User: The target is the TrpR like protein YerC/YecD from Candidatus Shapirobacteria.

Target sequence: MIKVMQLSKRKVISKTPNQFFNFLYQLVADIRNPREAESLLKDLLKPVELKMVARRLAVVYWLDQNRSYNEIKKGLSVSTATVATLAKQLKEKKGFAIALEKIKAEEWAGRWAQKISHKFKIRP

Starting minibinder: DEDDEEDEKFFELLLKLAEIMENGEEPPEEAIEEFIKIMKKEFKDDDDDEEDEEFDEKNAREKIRAFLRKVKNYAKRYLKKKKKKKQ

Predicted structure:
């Protein structure tokens, strides 16, 4: 009885060789600009998959902004279970913390770039 | 003027730092500190933000990298425009 329950929990992990996961990680780390990232992501992911990835990032961003679960559900059309799962992941794993660090730096940089543009009358 | 010369030096510093960081190198700490001082000085007139000190040391390298990537083209256009006016 117990063995049947454990088998249903242990999926076959992957048929993909480990080297292709490492290639993927290295490839993402080598991206130099948003144009390259867009081209790569659009080739790797179907449009619906890319939308789902972007939505997960948005949920995490709004959680970090301390928005309520109700605001997030309503604004991003996601379930309570989805928000709760991502909130747990954000607390327990490093990937979203890395993403938020880079997003916040990008937002900071945008504000200061705008100040430079206005002060010196430079068009973007 | 003297203001134009300081502005040109500021944008030349921006391009230099941007190139160093794009090559994956670490700029000298003194160059980063000088950049931070210049940023604070140049935007002192915007007093409503001065007390917040958005340019803190936490995550500073990631912030500076993102900033330099955004303003590199601004600096190029500014210096190109000034070079044309001198000719």
């Amino acid at each position: 009885m117990i063995k049947v329950m454990q088998l249903s929990k242990r999926k076959v992990i992957s048929k993909t060789p480990n080297q292709f996961f490492n290639f993927l990680y290295q490839l993402v780390a080598d991206i130099r600009n948003p144009r390259e990232a867009e081209s790569l992501l659009k080739d790797l992911l179907k449009p619906v998959e890319l939308k789902m990835v972007a939505r997960r990032l948005a949920v995490v961003y709004w959680l970090d902004q301390n928005r309520s679960y109700n605001e997030i559900k309503k604004g991003l059309s996601v379930s309570t279970a989805t928000v709760a799962t991502l909130a747990k992941q954000l607390k327990e794993k490093k990937g979203f913390a890395i993403a938020l660090e880079k997003i916040k730096a990008e937002e900071w940089a945008g504000r200061w770039a705008q100040k430079i543009s206005h002060k010196f009358k430079i068009r973007p | 003027d003297e203001d134009d010369e300081e502005d040109e030096k500021f944008f030349e510093l921006l391009l230099k730092l941007a190139e160093i960081m794009e090559n994956g190198e670490e700029p000298p700490e003194e160059a980063i500190e000088e950049f931070i001082k210049i940023m604070k000085k140049e935007f002192k007139d915007d007093d409503d933000d001065e007390e917040d000190e958005e340019f803190d040391e936490k995550n500073a390298r990631e912030k500076i990298r993102a900033f330099l990537r955004k303003v590199k083209n601004y600096a190029k256009r500014y210096l190109k425009k000034k070079k044309k006016k001198k000719q």

Advisor: All structures and effects on binding here are computed predictions, not measurements.

User: I'm deciding whether to order the binder with F43A and Y78K. Is it predicted to bind better or worse than the starting design?

Advisor: Worse. F43, in the binder's second helix, lies against target W112, K115, I116 and K119, while alanine reaches only W112. Y78, in the fourth helix, covers target F120 and I122, while lysine just grazes F120. Losing nonpolar contact probably costs binding, though either replacement could be responsible.

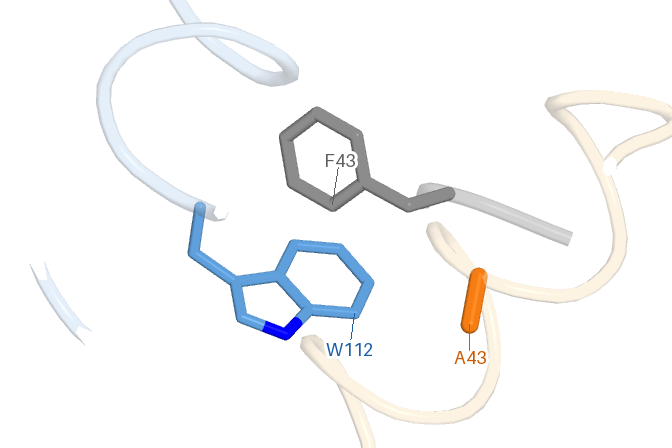
F43A near target W112, with the old binder overlaid on the new pose, the old side chain gray, the new one orange and target residues blue. The close-ups each come from a single predicted structure, whose polar contacts are dashed; the text counts only contacts that most of the models share.

User: Does F43Y alone bring about stronger predicted binding?

Advisor: No, predicted binding weakens. Tyrosine keeps the ring, yet like alanine it holds only target W112. Its hydroxyl may fit poorly in this largely nonpolar spot.

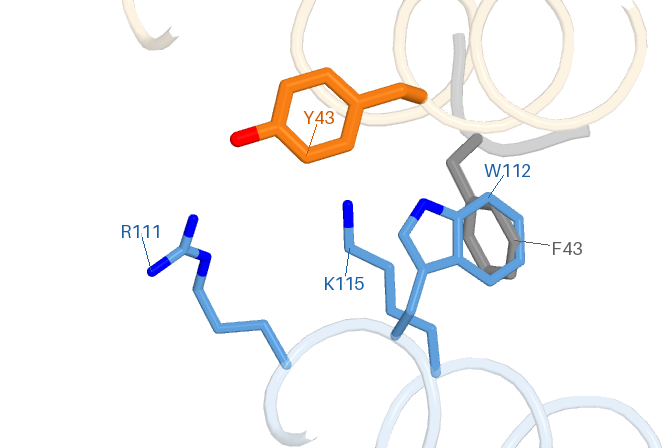
F43Y with target R111, W112 and K115, the old binder overlaid on the new pose.

User: Is Y74T worth pursuing?

Advisor: No, it is predicted to bind worse. Y74, in the binder's fourth helix, spans target A113, S117 and I122. Threonine touches only I122 and seems too short to bridge that stretch.

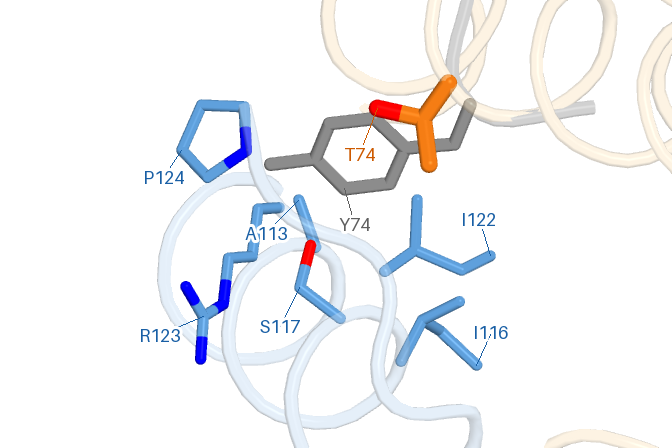
Y74T with target A113, S117, I122 and their neighbors.

User: What happens to binding when the binder carries F67L?

Advisor: Predicted binding improves, and this becomes the current lead. Leucine, in the fourth helix, keeps phenylalanine's contacts with target W108, A109 and W112 and trades I116 for A113. Binder I64 also reaches target W108. The smaller side chain may let the helices sit together more snugly.

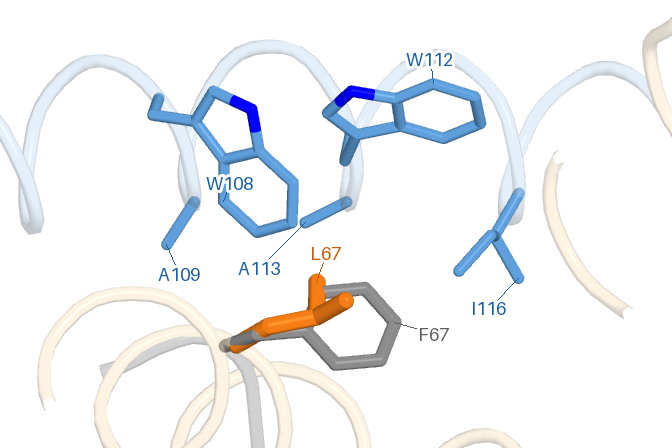
F67L among target W108, A109, W112, A113 and I116.

User: Does D48P hurt or help the current lead?

Advisor: Neither, by the prediction, so it is not kept. D48, in a binder loop, only brushes target K115, and proline makes no lasting contact. There seems to be little to lose here.

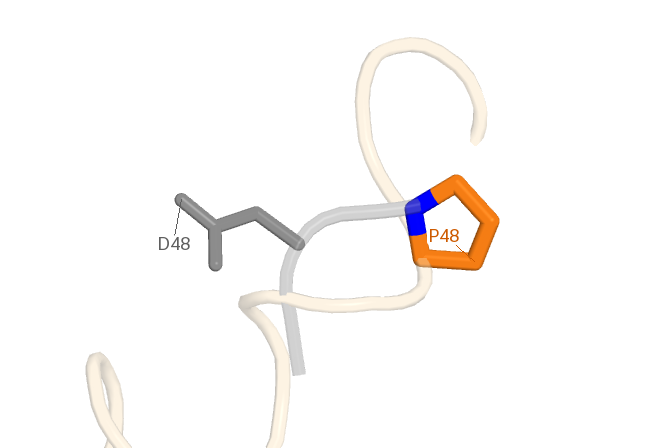
D48P, with the old binder overlaid on the new pose and no target residue close enough to draw.

User: Do E54D and R77V together give better affinity?

Advisor: No, predicted affinity is about equal, and the current lead stays. In the binder's third helix, aspartate preserves E54's contacts with target W108 and its salt bridge to R111. In the fourth, valine gives up R77's hydrogen bond to the target's R123 backbone, suggesting that bond is dispensable.

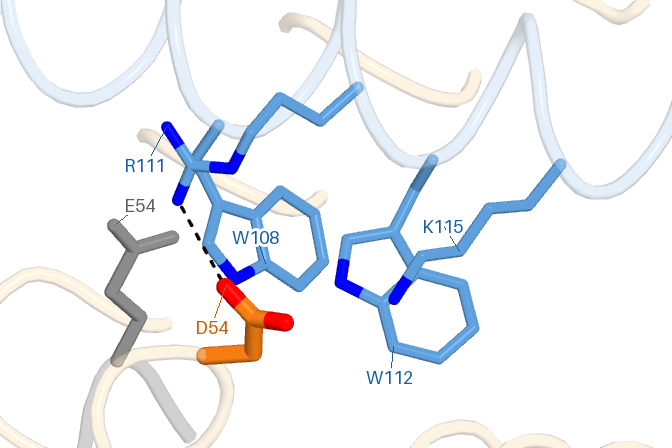
E54D with target W108, R111, W112 and K115.

User: Would a binder with E42K and Y78M be a better or worse one to order?

Advisor: Worse; predicted binding drops. Reversing the charge at binder position 42, in the second helix, removes a salt bridge to target K119, although the backbone hydrogen bond survives and lysine meets F120. Methionine at 78 keeps target I122 but loses F120. Either loss could matter.

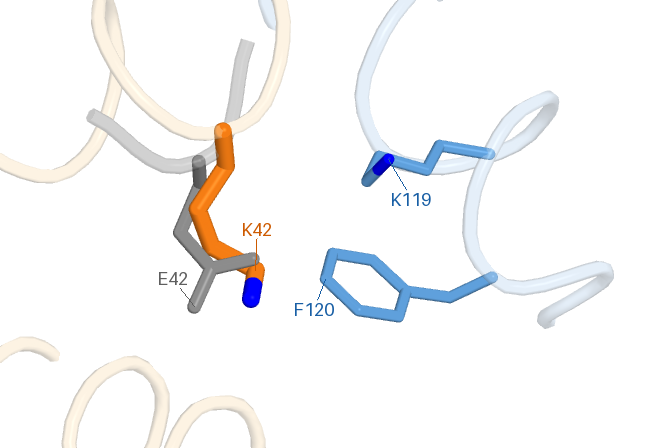
E42K beside target K119 and F120.

User: Does pairing L67W with Y74L strengthen binding?

Advisor: No, predicted binding is far weaker. In the current lead, L67 nestles against target W108, A109, W112 and A113, and Y74 extends from A113 to P124. The variant cannot be placed reliably on the target, so its contacts are unknown. Tryptophan may crowd the first site and leucine may underfill the second.

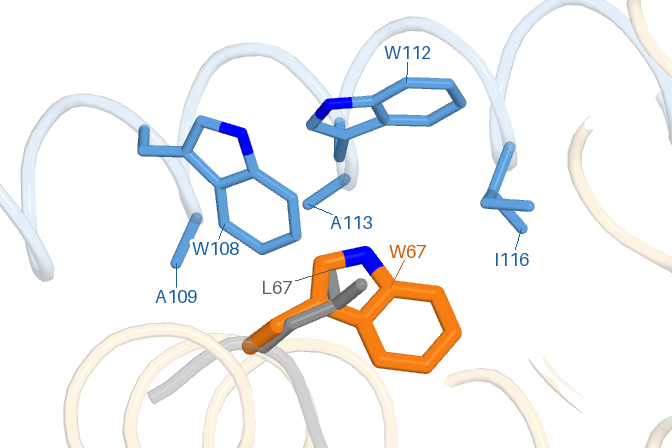
L67W with target W108, A109, W112, A113 and I116.

User: Is the variant with D7W and Y78F worth pursuing?

Advisor: No, it is expected to bind worse. In the binder's first helix, D7 touches target F120, whereas tryptophan lies on I116 and K119. F78 keeps target F120 but loses I122, while binder F10 loses F120 and F11 loses I122. The bulky tryptophan may disturb this cluster, but its effect cannot be separated from Y78F's.

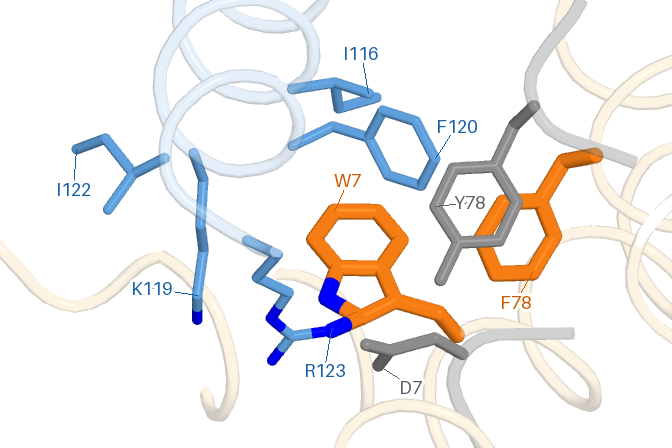
D7W and Y78F near target I116, K119, F120 and I122.

User: What happens with K70I and Y74I?

Advisor: Predicted binding deteriorates. K70, in the binder's fourth helix, runs along target A109, G110 and A113 and forms a salt bridge with E106. Isoleucine there retains only A109, and at 74 only I122. Both replacements are hydrophobic, but they appear to lack the necessary reach.

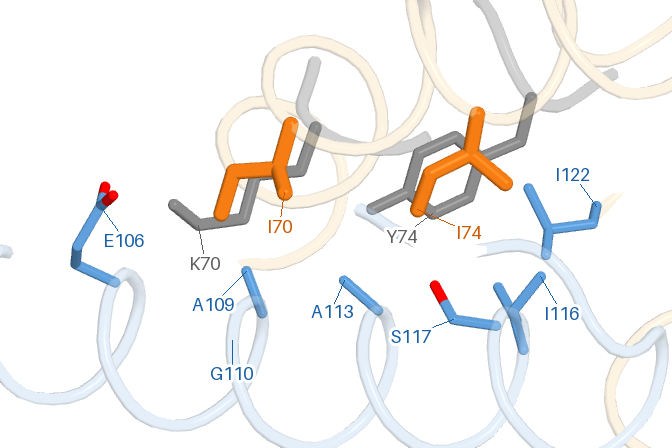
K70I and Y74I along the target from E106 to I122.

User: Say whether V71T hurts or helps.

Advisor: Neither; modelled binding holds level, and the current lead stays. Threonine is close to valine in shape and rests on the same target residue, A113, from the fourth helix. A hydroxyl seems tolerable here.

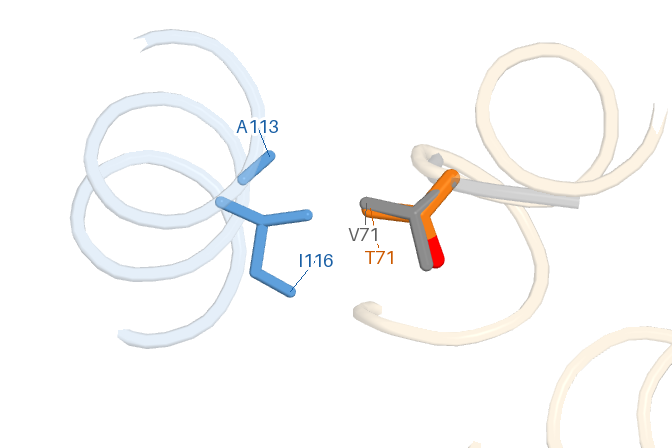
V71T beside target A113 and I116.

User: Does R77I give better affinity?

Advisor: No, computed affinity is about equal, so it is not carried forward. Isoleucine exchanges the hydrogen bond to the target's R123 backbone for contact with I122, which binder Y78 loses. As in the round with valine, arginine looks optional.

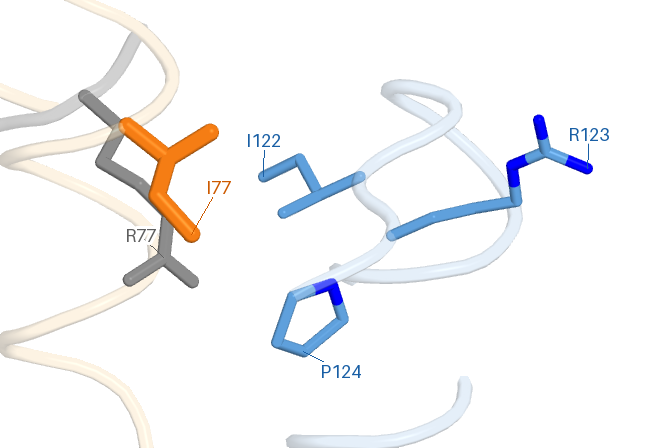
R77I near target I122, R123 and P124.

User: I'm considering F10M with E54Q. Better or worse than the current lead?

Advisor: Worse, according to the prediction. F10, in the binder's first helix, touches target I116 and F120, and methionine keeps only F120. Uncharged Q54 loses the salt bridge to target R111 and hardly meets W108. Binder E53 picks up R111, apparently without making up for the combined losses.

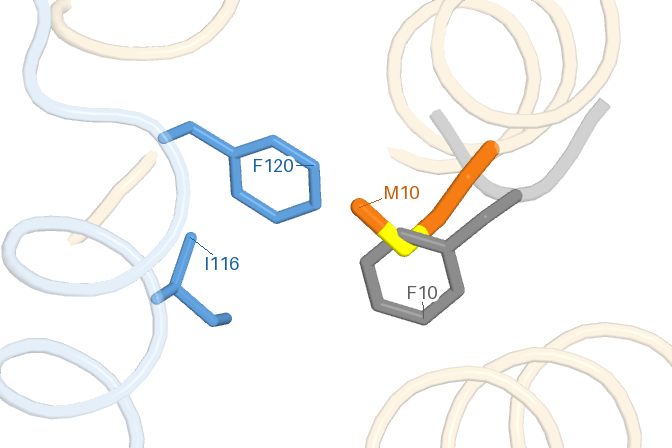
F10M near target I116 and F120.

User: Do E51Y and K70W bring about stronger binding?

Advisor: No, modelled binding weakens. E51, in the binder's third helix, hydrogen bonds to target W112 and pairs with K115, while tyrosine merely rests on W112. W70 still covers target A109, G110 and A113, but its salt bridge to E106 becomes a hydrogen bond. Giving up both charge pairs plausibly explains the drop.

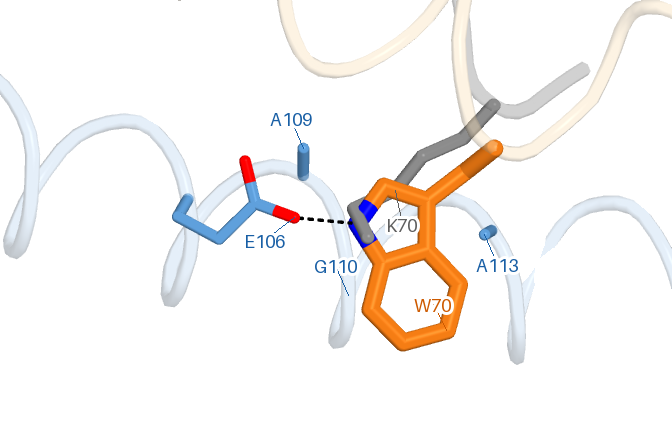
K70W with target E106, A109, G110 and A113.

User: Is D46E worth pursuing?

Advisor: Not for binding, which is predicted to be unchanged. D46, in a binder loop, forms a salt bridge with target K115, and glutamate makes no stable contact. That bridge also disappears in other level rounds, so it probably contributes little.

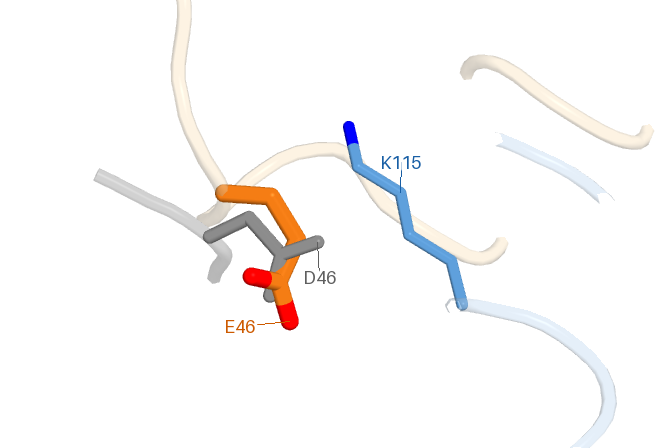
D46E near target K115.

User: What happens when the binder carries Y74N?

Advisor: Predicted binding declines. Asparagine keeps target I122 but loses A113, S117 and P124. Threonine and isoleucine shrink to the same contact, which suggests that spanning this patch takes something as long and broad as tyrosine.

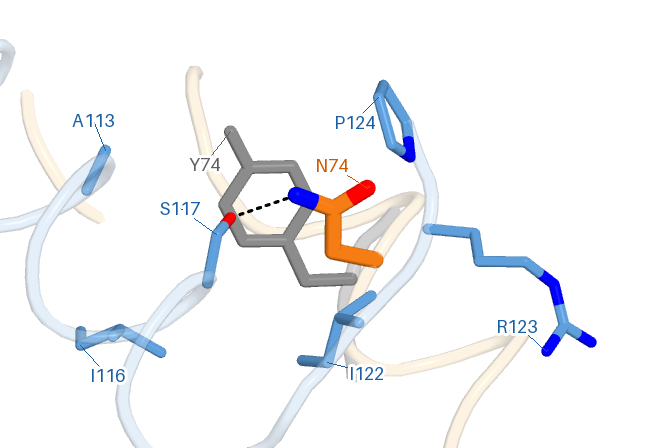
Y74N with target A113, S117, I122, P124 and their neighbors.

User: Do E62L and A66K together hurt or help?

Advisor: They help in the prediction, making this the current lead. Both sit in the binder's fourth helix. Leucine gives up E62's salt bridge to target K102 but still lies against K102 and A105. A66 scarcely reaches the target, whereas lysine contacts A105 and forms a salt bridge with E106, which binder R69 loses. Nonpolar packing and a better placed charge may both contribute, but neither replacement is tested alone.

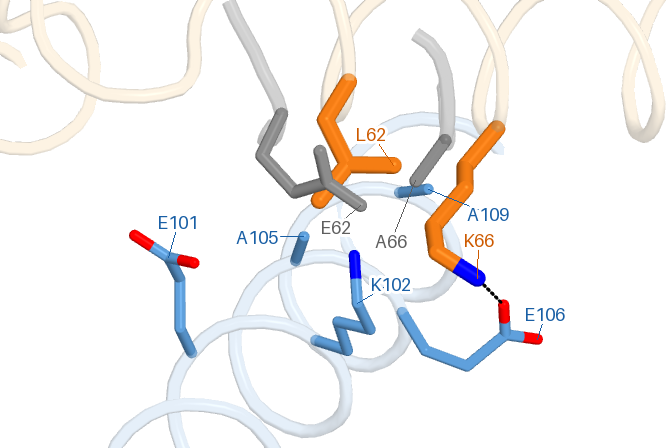
E62L and A66K with target E101, K102, A105, E106 and A109.

User: Which design is best overall?

Advisor: The one carrying F67L, E62L and A66K. It has a confidently modelled interface and is predicted to bind far better than the starting design.

Final sequence: DEDDEEDEKFFELLLKLAEIMENGEEPPEEAIEEFIKIMKKEFKDDDDDEEDEEFDEKNARLKIRKLLRKVKNYAKRYLKKKKKKKQ

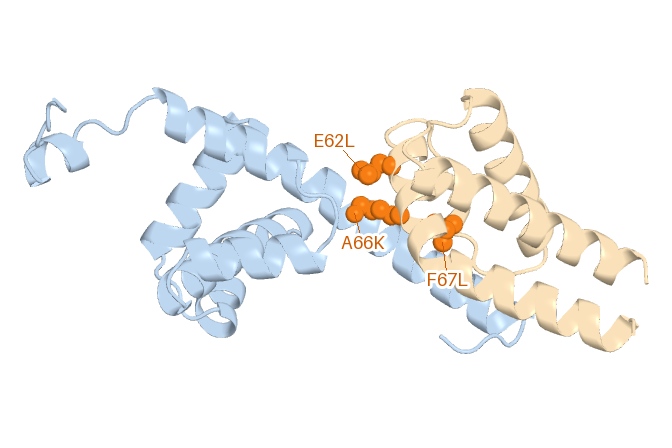
The final complex, with the target pale blue, the binder pale orange and side chains that differ from the start as orange spheres.

User: What does this target want from a binder?

Advisor: The predictions favor close nonpolar packing along the target's helix from A105 to F120 and onto I122. At binder position 67, leucine suits the patch around target W108 and W112 better than phenylalanine. The clearest cases for keeping a ring are F43, against target W112 and I116, and Y74, spanning target A113 to P124. Binder F10 and Y78 also look worth keeping near target F120, though they change only in paired replacements.

Around that core, the predictions favor complementary charges: binder K66 and K70 facing target E106, and acidic residues at binder 42, 51 and 54 facing target K119, K115 and R111. This evidence also comes from pairs, as does the support for binder L62.

Binder positions 46, 48, 71 and 77 tolerate the replacements tried, without predicted gain. The predictions argue against alanine or tyrosine at 43, shorter side chains at 74 and, less certainly, extra bulk at 7 or 67 and removing the charges at 42, 51, 54 or 70.